The most distinctive residue of this site was an arginine close to the target's C-terminal end, a positive charge on a surface made largely of greasy side chains and a strand free to pair. The target was a halobacterial output domain-containing protein from Natronococcus, possibly only one domain of it, and the binder was an 80-residue miniprotein. Every structure was computed, and every effect reported here rests on how a structure prediction model scored the interface; nothing was measured.

Target sequence: MSSMTASEETNQTPTTYQADPDQSLSQAVLEAVGEATGIDQLELADEYGPLYHAIDPSALDALFHDRAETDRPVGSVTFEYAGYLVSVDRTGQVTLTS
Starting binder, the first parent sequence: SNKIYKFKLTLKNEKTGKKIEINLDIKEPEDLIKSIIFIFKEMPEFKIIDLVKDDKKLEEKMRKAAKKIQKIFDELYKNQ

A model of the two together, with the target as the first chain:
């Protein structure tokens, strides 16, 4: 384990993934689910359906537009995808609960 | 005082049954109204089915406002 992933997270239920500042949150969701399942992102759509069946990726990204701006009331968005309860917050943290 | 009020907004796509939950941090009632308008623009296939807050008085006022906004949006889309 690297120091950046020094999470020996005792992942009982929640798993977390942190989006990079330049990464869209919809991409971060797919990355998080792909890492959690071990399934390539393209095959996620075949296995569980495309993300847009749960939430429009563009809408998800738009809800958190310019996460640094002060007048931004969306704190988090939660929806079901790929057997997880997926939560995305304004800091770019994706949390997967199964 | 300068409080932040937390609202939980539950949306449902009535065709698919899918639900989305959005947690909002609101300083002014105007910010809630603006957020709801934005959400309807971005996800017109979803309808608000619940809006929850600790403070019942503010919750009721905001729920009424959200319903009025939803009706305005429904009329705008019908007329356009």
């Amino acid at each position: 384990m690297s120091s950046m992933t020094a999470s020996e997270e005792t992942n009982q239920t929640p798993t977390t993934y942190q989006a990079d500042p330049d990464q869209s949150l919809s991409q971060a969701v797919l990355e998080a689910v792909g890492e959690a399942t071990g399934i390539d992102q393209l095959e996620l759509a075949d296995e569980y359906g495309p993300l847009y069946h749960a939430i429009d990726p563009s809408a998800l990204d738009a809800l958190f537009h310019d996460r640094a701006e002060t007048d931004r009331p969306v704190g988090s968005v939660t929806f079901e995808y790929a057997g997880y309860l997926v939560s995305v917050d304004r800091t770019g943290q994706v949390t997967l609960t199964s | 005082s300068n409080k932040i009020y937390k609202f939980k907004l539950t949306l449902k796509n009535e065709k698919t049954g899918k639900k989305i939950e959005i947690n909002l941090d609101i300083k002014e009632p105007e910010d809630l109204i603006k957020s709801i308008i934005f959400i309807f623009k971005e996800m017109p296939e979803f309808k608000i089915i619940d809006l929850v807050k600790d403070d019942k008085k503010l919750e009721e006022k905001m729920r009424k406002a959200a319903k009025k906004i939803q009706k305005i949006f429904d009329e705008l889309y019908k007329n356009q």

That arginine was target Arg90, and binder Asp25 met it with a salt bridge. The binder's strand paired with the target's through backbone hydrogen bonds: Glu21 to Thr78, Asn23 to Gly75 and Ser76, and Asp25 to Pro73. Asn23 made a further hydrogen bond to Ser76. Between them, Ile20 lay on target Ile55, Ile22 on Val74 and Val77, and Leu24 on Val74. From the binder's first helix, Phe38 and Glu42 covered target Ala59, Ala62 and Leu63. Each candidate below was built on the parent sequence and took its place only if it was predicted to be better.

The first candidate carried p.Ile20Val and p.Ile26Leu, both in the binder's pairing strand. Ile20 had rested against target Ile55, while Ile26 had only come near Pro73. The binder's predicted grip on the target was thereby tightened, and this candidate became the parent sequence. Val20 kept Ile55, and Leu26 now sat firmly against Pro73. That added greasy contact may have helped, though the two replacements were not separated.

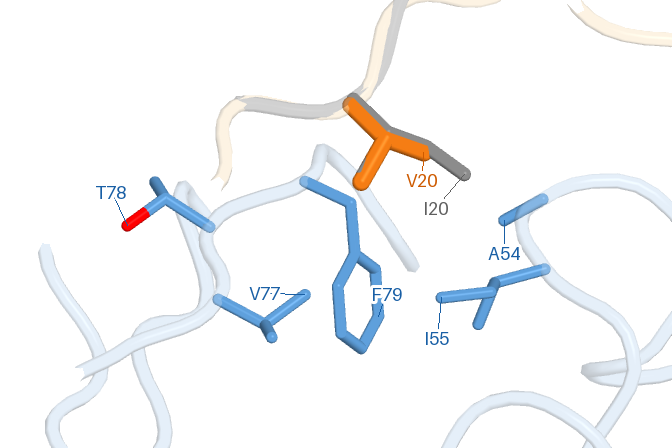
Close-up of p.Ile20Val near target Ile55, Val77 and Phe79, with the old side chain gray, the new one orange and the target's residues blue. These views use one predicted model apiece and draw its polar contacts as dashes; the text follows the consensus of the predictions, so the two can differ.

The next candidate combined p.Lys19Tyr in the strand, p.Phe38Met and p.Glu42Leu in the helix, and p.Met43Asn in the loop that followed. Lys19 had skirted target Thr78 and Phe79, Phe38 had covered Ala62 and Leu63, Glu42 had covered Ala59 and Ala62, and Met43 had touched Ile55. Note on these four replacements: predicted binding went down, so the parent sequence stood. Leu42 rested on Ala62 and Leu63, but Met38 and Asn43 made only glancing contacts, a loss of greasy cover that may explain the result.

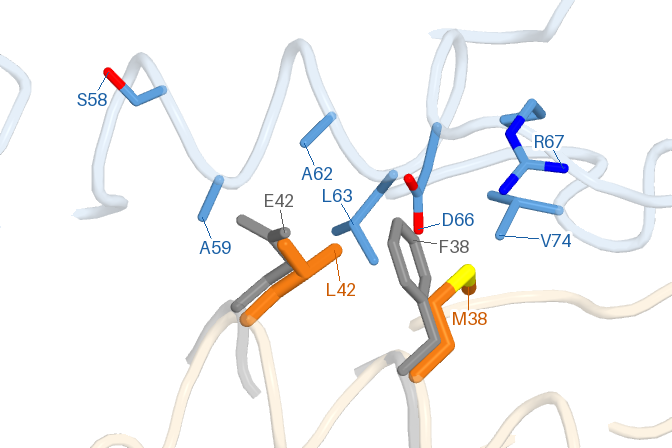
Close-up of p.Glu42Leu and p.Phe38Met near target Ala59, Ala62 and Leu63.

p.Ser35Val was then tried alone. Ser35, on the binder's first helix, had lightly touched target Pro73. For this binder, the replacement was predicted to be roughly binding-neutral, and the parent sequence was kept. Val35 lay more fully on Pro73, so extra greasy contact at this point seemingly added little.

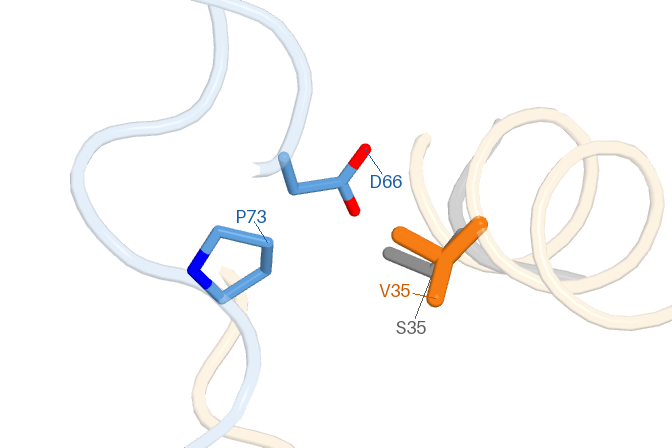
Close-up of p.Ser35Val near target Asp66 and Pro73.

Another candidate paired p.Val20Ala with p.Asp25Glu. Val20 had rested on target Ile55; Asp25 had held Arg90 by a salt bridge and Pro73 by a backbone hydrogen bond. The pair was predicted to render the binder less potent than the parent sequence, which was retained. Glu25 kept both bonds, whereas Ala20 lost Ile55. The smaller side chain at position 20 was the likelier cause, though neither replacement was isolated.

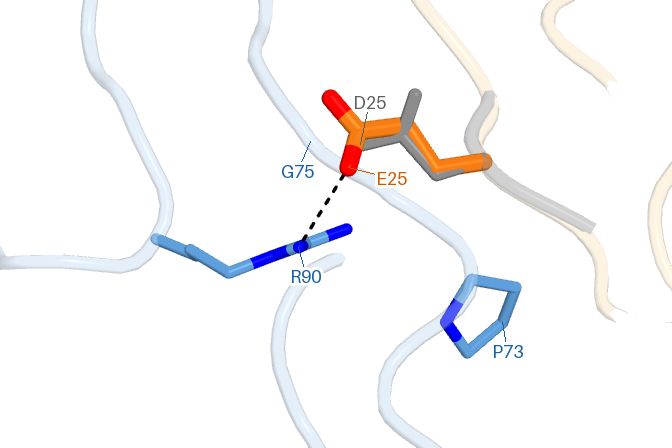
Close-up of p.Asp25Glu near target Pro73, Gly75 and Arg90.

p.Ile22Met and p.Asn23Asp came next, side by side in the strand. Ile22 had covered target Leu63, Val74 and Val77, and Asn23 had bonded to Gly75 and Ser76. Applied to this binder, the two were predicted to be detrimental to binding the target, and the parent sequence stayed. Asp23 kept its neighbor's hydrogen bonds, but Met22 held only Leu63. Lost contact with the two valines may have been the reason.

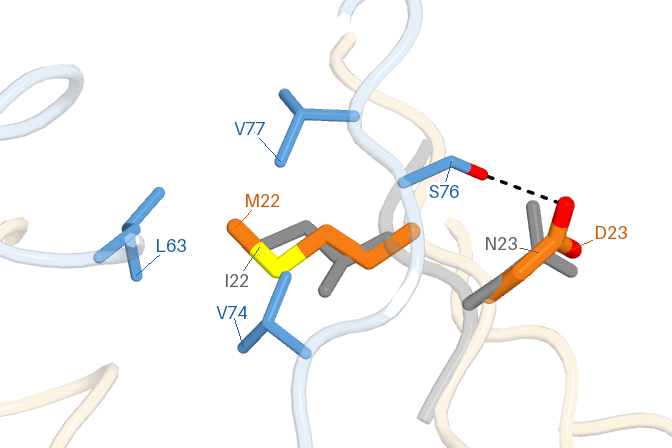
Close-up of p.Asn23Asp and p.Ile22Met near target Leu63, Val74, Ser76 and Val77.

The binder was then altered by p.Leu24Ile and p.Asp25Tyr. Leu24 had lain on target Val74, and Asp25 had held Arg90. Its predicted grip on the target was thereby loosened, leaving the parent sequence unchanged. Ile24 moved to Pro73. Tyr25 kept its backbone hydrogen bond to Pro73 and touched Gly75, but an uncharged ring could not replace the salt bridge to Arg90, which probably mattered.

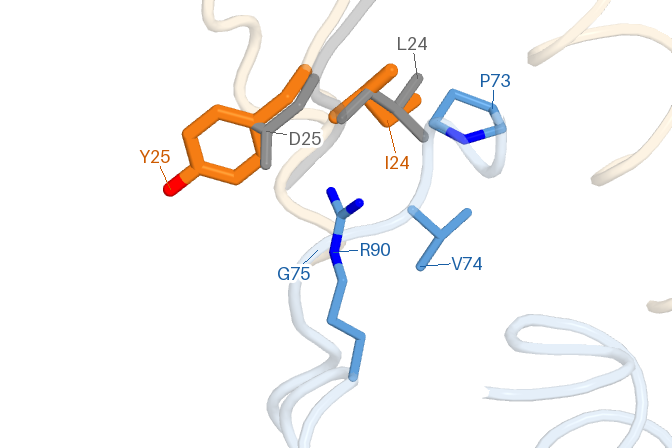
Close-up of p.Asp25Tyr and p.Leu24Ile near target Pro73, Val74 and Arg90.

A further candidate carried p.Glu21Tyr, p.Leu24Pro, p.Phe38Trp and p.Phe46Gln. Glu21 had paired with target Thr78 through its backbone, Leu24 had covered Val74, Phe38 had covered Ala62 and Leu63, and Phe46 had brushed Ala54. Note on these replacements: predicted binding went down by a large margin, and the parent sequence stood. The model gave no trustworthy placement, so contacts could not explain the fall; proline, a poor fit in strands, was one suspect among four.

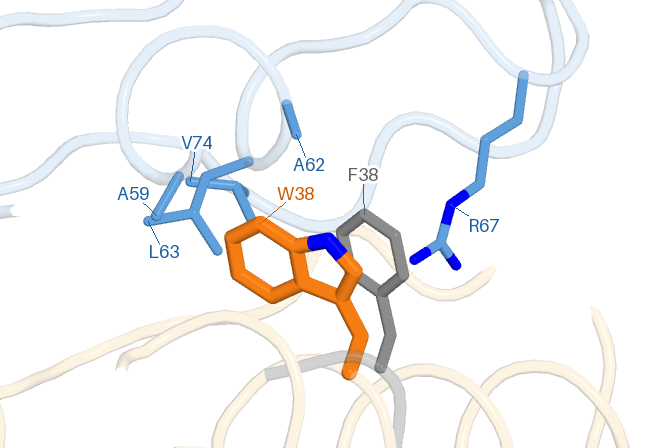
Close-up of p.Phe38Trp near target Ala59, Ala62 and Leu63, with the variant laid onto the earlier design's pose.

p.Lys19Glu, p.Asn23Arg, p.Leu24Tyr and p.Glu42Lys were tried together. Lys19 had skirted target Thr78 and Phe79, Asn23 had bonded to Gly75 and Ser76, Leu24 had lain on Val74, and Glu42 on Ala59 and Ala62. For this binder, the set was predicted to hinder binding, and the parent sequence was kept. Tyr24 reached Pro73 and Val74, and Lys42 bonded to Ser58. Arg23 kept its backbone hydrogen bonds but lost the additional one to Ser76, a possible cost.

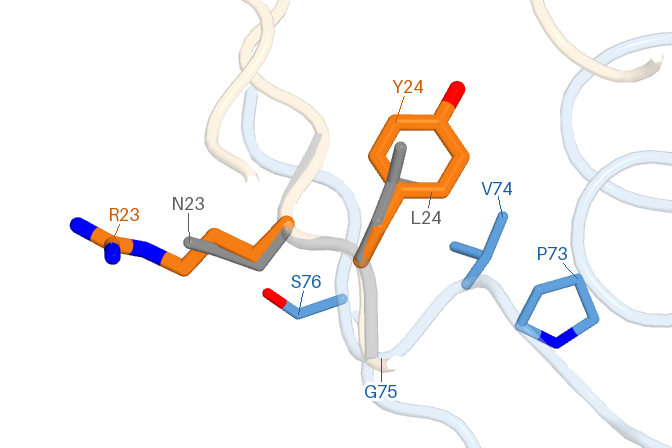
Close-up of p.Asn23Arg and p.Leu24Tyr near target Pro73, Val74 and Ser76.

Next came p.Lys18Leu with p.Leu26Arg. Lys18 had passed near target His53 and Ala54, and Leu26 had rested on Pro73. The pair was predicted to render the binder far less potent than the parent sequence, which remained in place. Leu18 settled on Ala54, and Arg26 formed a salt bridge with Asp71 and a hydrogen bond to its backbone. Ile22 lost Leu63, but the contacts as a whole did not account for so large a drop.

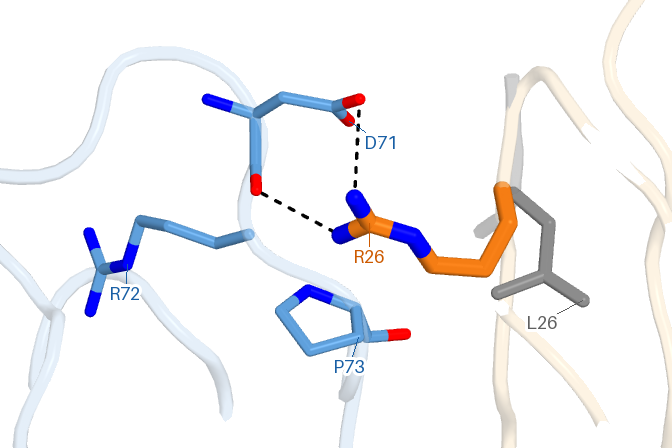
Close-up of p.Leu26Arg near target Asp71, Arg72 and Pro73.

Position 35 returned with p.Ser35Glu, again alone. Ser35 had made only light contact with target Pro73. Applied to this binder, the replacement was predicted to be beneficial for binding the target, and the candidate became the new parent sequence. Glu35 formed a salt bridge with Arg67 and lay more fully on Pro73. Since valine had gained the Pro73 contact without a clear benefit, the pairing of opposite charges was the likelier source.

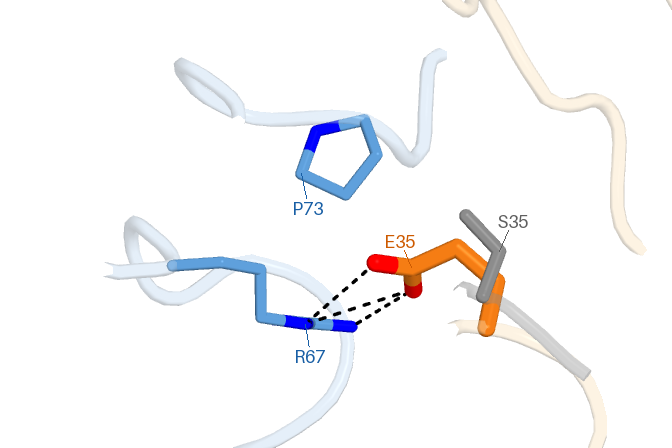
Close-up of p.Ser35Glu near target Arg67 and Pro73.

The binder was next altered by p.Glu21Val, p.Leu26Glu, p.Phe38Leu and p.Ile39Val. Glu21 had paired with target Thr78, Leu26 had covered Pro73, Phe38 had covered Ala62, Leu63 and Arg67, and Ile39 had brushed Leu63. Its predicted grip was thereby greatly loosened, and the parent sequence stayed. Val21 kept its backbone hydrogen bond, Leu38 lay on Leu63 and His65, and Val39 on Leu63. Glu26 held Pro73 only weakly, while Glu35 lost Arg67, a broken charge pair that may have contributed.

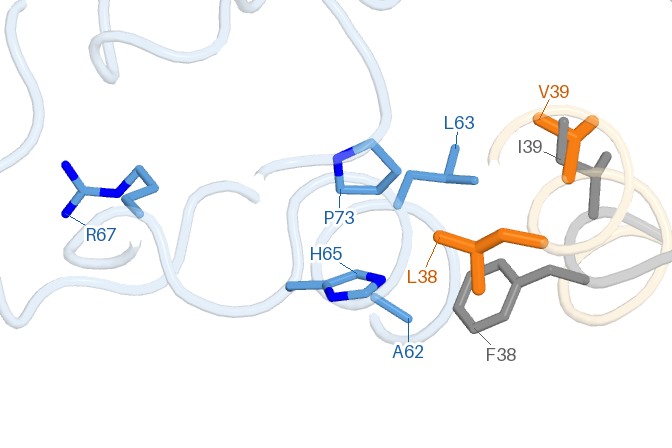
Close-up of p.Phe38Leu and p.Ile39Val near target Ala62, Leu63, His65 and Arg67.

Another candidate joined p.Val20Ile, p.Lys27Pro, p.Glu42Gly and p.Met43Gln. Val20 and Met43 had both touched target Ile55, Lys27 had passed near Asp71, and Glu42 had skirted Ser58, Ala59 and Ala62. Note on the four: predicted binding went down sharply, and the parent sequence stood. Ile20 kept Ile55, but Pro27 touched nothing, and Gly42 and Gln43 ended up near Asp56. Ile22 lost Leu63 and Glu35 lost Arg67. Glycine, with no side chain to offer, may have weakened the helix's hold.

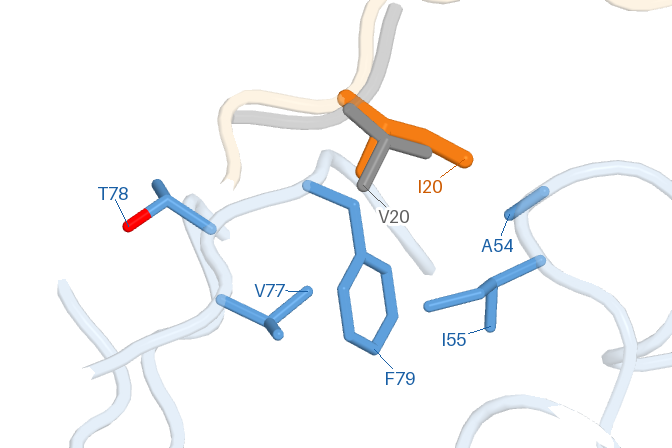
Close-up of p.Val20Ile near target Ala54, Ile55, Val77 and Phe79.

p.Glu21Tyr, p.Ile22Phe, p.Leu24Tyr and p.Lys34Val followed. Glu21 had paired with target Thr78, Ile22 had covered Leu63, Val74 and Val77, Leu24 had covered Val74, and Lys34 had held Glu69 by a salt bridge. For this binder, the set was predicted to hinder binding severely, and the parent sequence was kept. The three aromatic residues all found contacts, but the salt bridges from positions 25, 34 and 35 disappeared. Losing three charge pairs was a plausible cause.

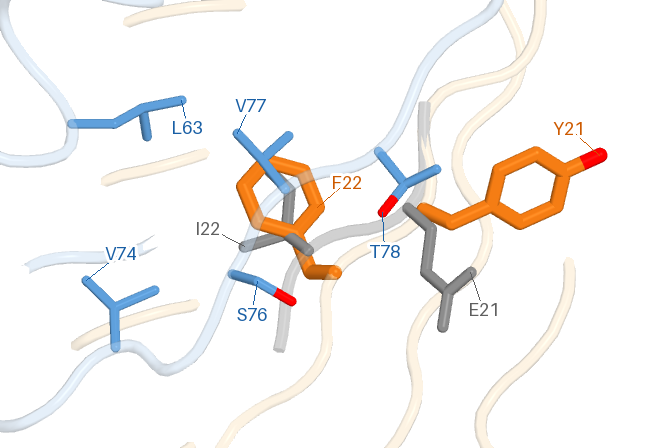
Close-up of p.Ile22Phe and p.Glu21Tyr near target Leu63, Val77 and Thr78.

The next candidate held p.Val20Ile, p.Glu35Gln, p.Glu42Gln and p.Glu59Gln. Val20 had rested on target Ile55, Glu35 had paired with Arg67, Glu42 had grazed Ala59 and Ala62, and Glu59, on the second helix, had touched nothing. The set was predicted to leave the binder about as potent as the parent sequence, which was retained. Ile20 kept Ile55. Uncharged Gln35 kept Pro73 but lost the salt bridge, perhaps offset by Gln42's firmer contact with Ala59 and Ala62.

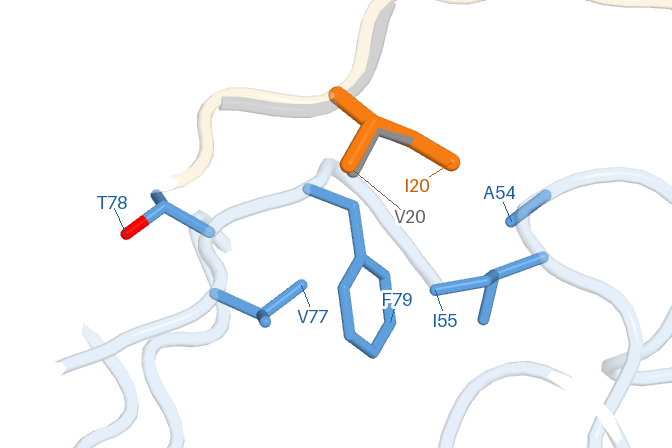
Close-up of p.Val20Ile, here from the set with p.Glu35Gln, near target Ala54, Ile55 and Val77.

p.Glu21Asp, p.Glu35Arg, p.Met43Leu and p.Phe46Pro were then combined. Glu21 had paired with target Thr78, Glu35 with Arg67, Met43 had touched Ile55, and Phe46 had brushed Ala54. Applied to this binder, they were predicted to be strongly detrimental to binding the target, and the parent sequence stayed. The binder moved to a different pose in which none of the four new residues met the target. Arginine at position 35 would have faced Arg67 with a like charge, which may have helped to dislodge it.

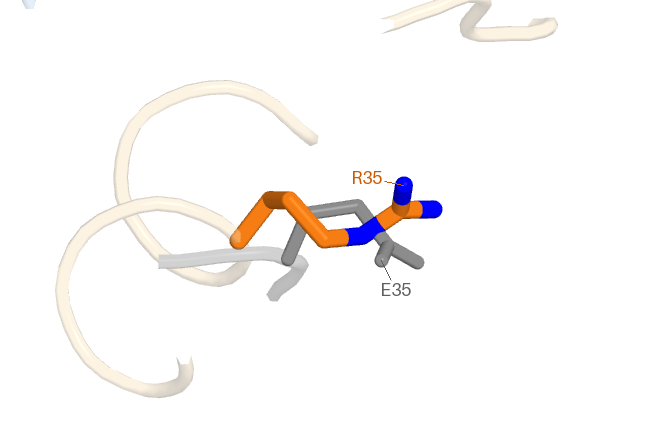
Close-up of p.Glu35Arg, with the old binder laid onto the new pose and no target residue near enough to be drawn.

The binder was altered by p.Glu42Leu, p.Lys53Asn, p.Glu60Lys and p.Arg63Lys. Glu42 had only grazed target Ser58, Ala59 and Ala62; the other three positions had no contact with the target. Its predicted grip was thereby tightened, and this candidate became the parent sequence. Leu42 settled on Ala62 and Leu63, while Phe38 gave up Leu63. A greasy side chain suits that patch better than a charged one, a likely reason, although p.Glu42Leu had also appeared in a losing set and was never isolated.

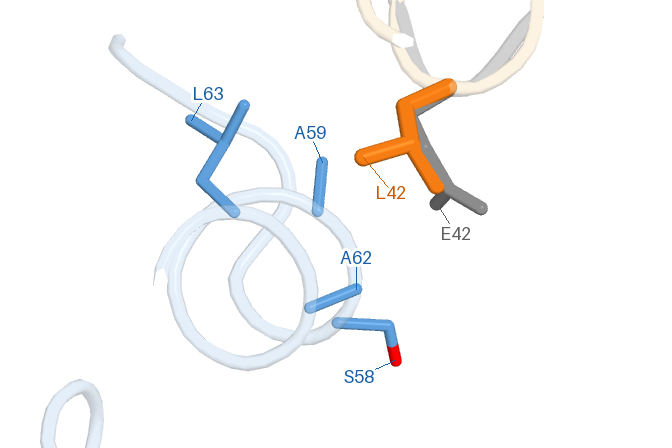
Close-up of p.Glu42Leu near target Ser58, Ala59, Ala62 and Leu63.

p.Val20Asp was tried alone. Val20 had rested on target Ile55. Note on this replacement: predicted binding went down by a large margin, and the parent sequence stood. The model found no reliable placement. A negative charge set among greasy neighbors was the probable cause.

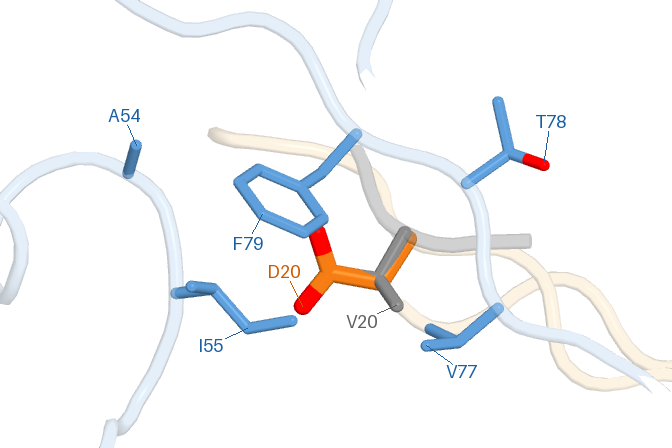
Close-up of p.Val20Asp near target Ala54, Ile55, Val77 and Phe79.

p.Glu35Lys was also tried alone. Glu35 had paired with target Arg67 and lain on Pro73. For this binder, the replacement was predicted to hinder binding, and the parent sequence was kept. Lys35 still touched Pro73 and found a new partner in Asp66, while Phe38 exchanged Arg67 for Leu63. Putting a positive charge near Arg67 probably outweighed the new salt bridge.

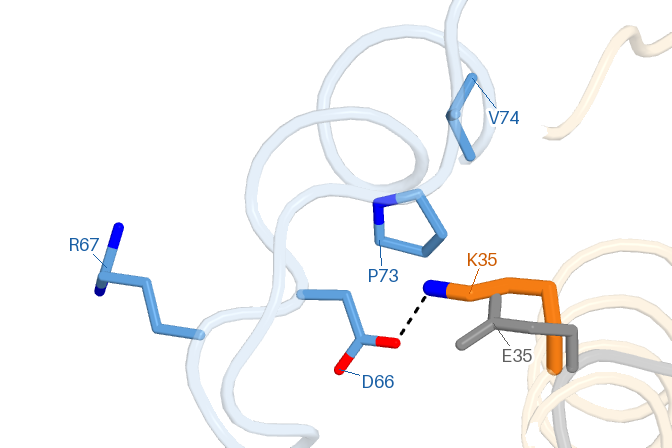
Close-up of p.Glu35Lys near target Asp66, Arg67 and Pro73.

The last candidate carried p.Lys19Val, p.Val20Ile, p.Ile22Lys and p.Leu42Met. Lys19 had skirted target Thr78, Phe79 and Glu80, Val20 had covered Ile55, Ile22 had covered Leu63, Val74 and Val77, and Leu42 had covered Ala62 and Leu63. The set was predicted to render the binder far less potent than the parent sequence, which stood. No dependable placement emerged. A charged lysine in the greasy place of Ile22 was the leading suspect.

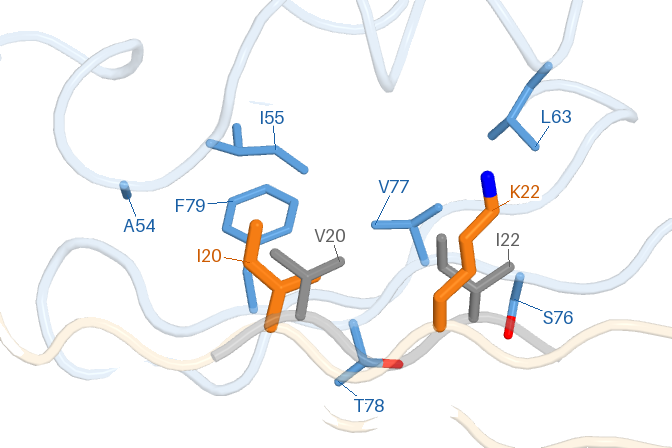
Close-up of p.Val20Ile and p.Ile22Lys near target Ile55, Leu63, Val74's neighbor Ser76, and Val77.

The overall best was therefore the candidate that brought in Leu42, predicted to bind far better than the starting design.

Final binder sequence: SNKIYKFKLTLKNEKTGKKVEINLDLKEPEDLIKEIIFIFKLMPEFKIIDLVNDDKKLEKKMKKAAKKIQKIFDELYKNQ

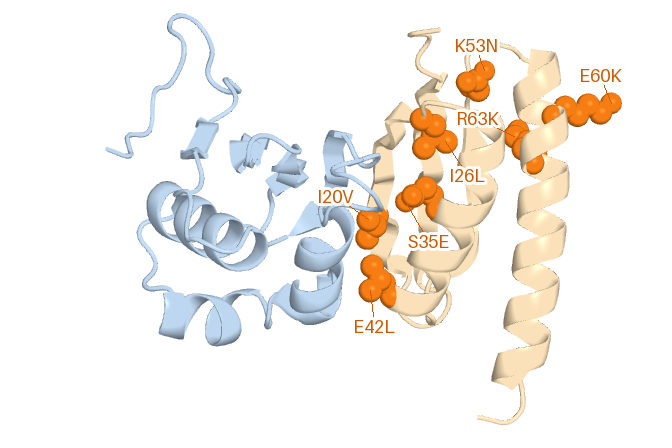
The whole final complex, with the target pale blue, the binder pale orange, and the side chains that differ from the start shown as orange spheres.

Taken together, the predictions favored a binder strand that paired with the target from Pro73 to Thr78 and turned greasy side chains toward its surface. Position 20 wanted valine or isoleucine against Ile55; aspartate alone was predicted to be ruinous, and alanine fared poorly in company. Position 22 favored isoleucine over methionine, phenylalanine or lysine, and position 24 favored leucine, though those alternatives were only ever tested in groups. Asn23 and Asp25 were best left alone on the same grouped evidence, the latter for its salt bridge with Arg90. Leucine at position 26 suited Pro73, while charged replacements there appeared only in losing sets.

On the helix, position 35 gave the clearest lesson: glutamate, opposite Arg67, was favored over serine, and lysine was predicted to be worse. Glutamine was tolerated within a mixed set. Position 42 favored leucine over Ala62 and Leu63, with the doubt that it both won and lost in company. Phe38 and Met43 were never improved upon. What the predictions advised avoiding was charge in the greasy core, positive charge beside Arg67, and, more tentatively, proline or glycine where the strand and helix met the target.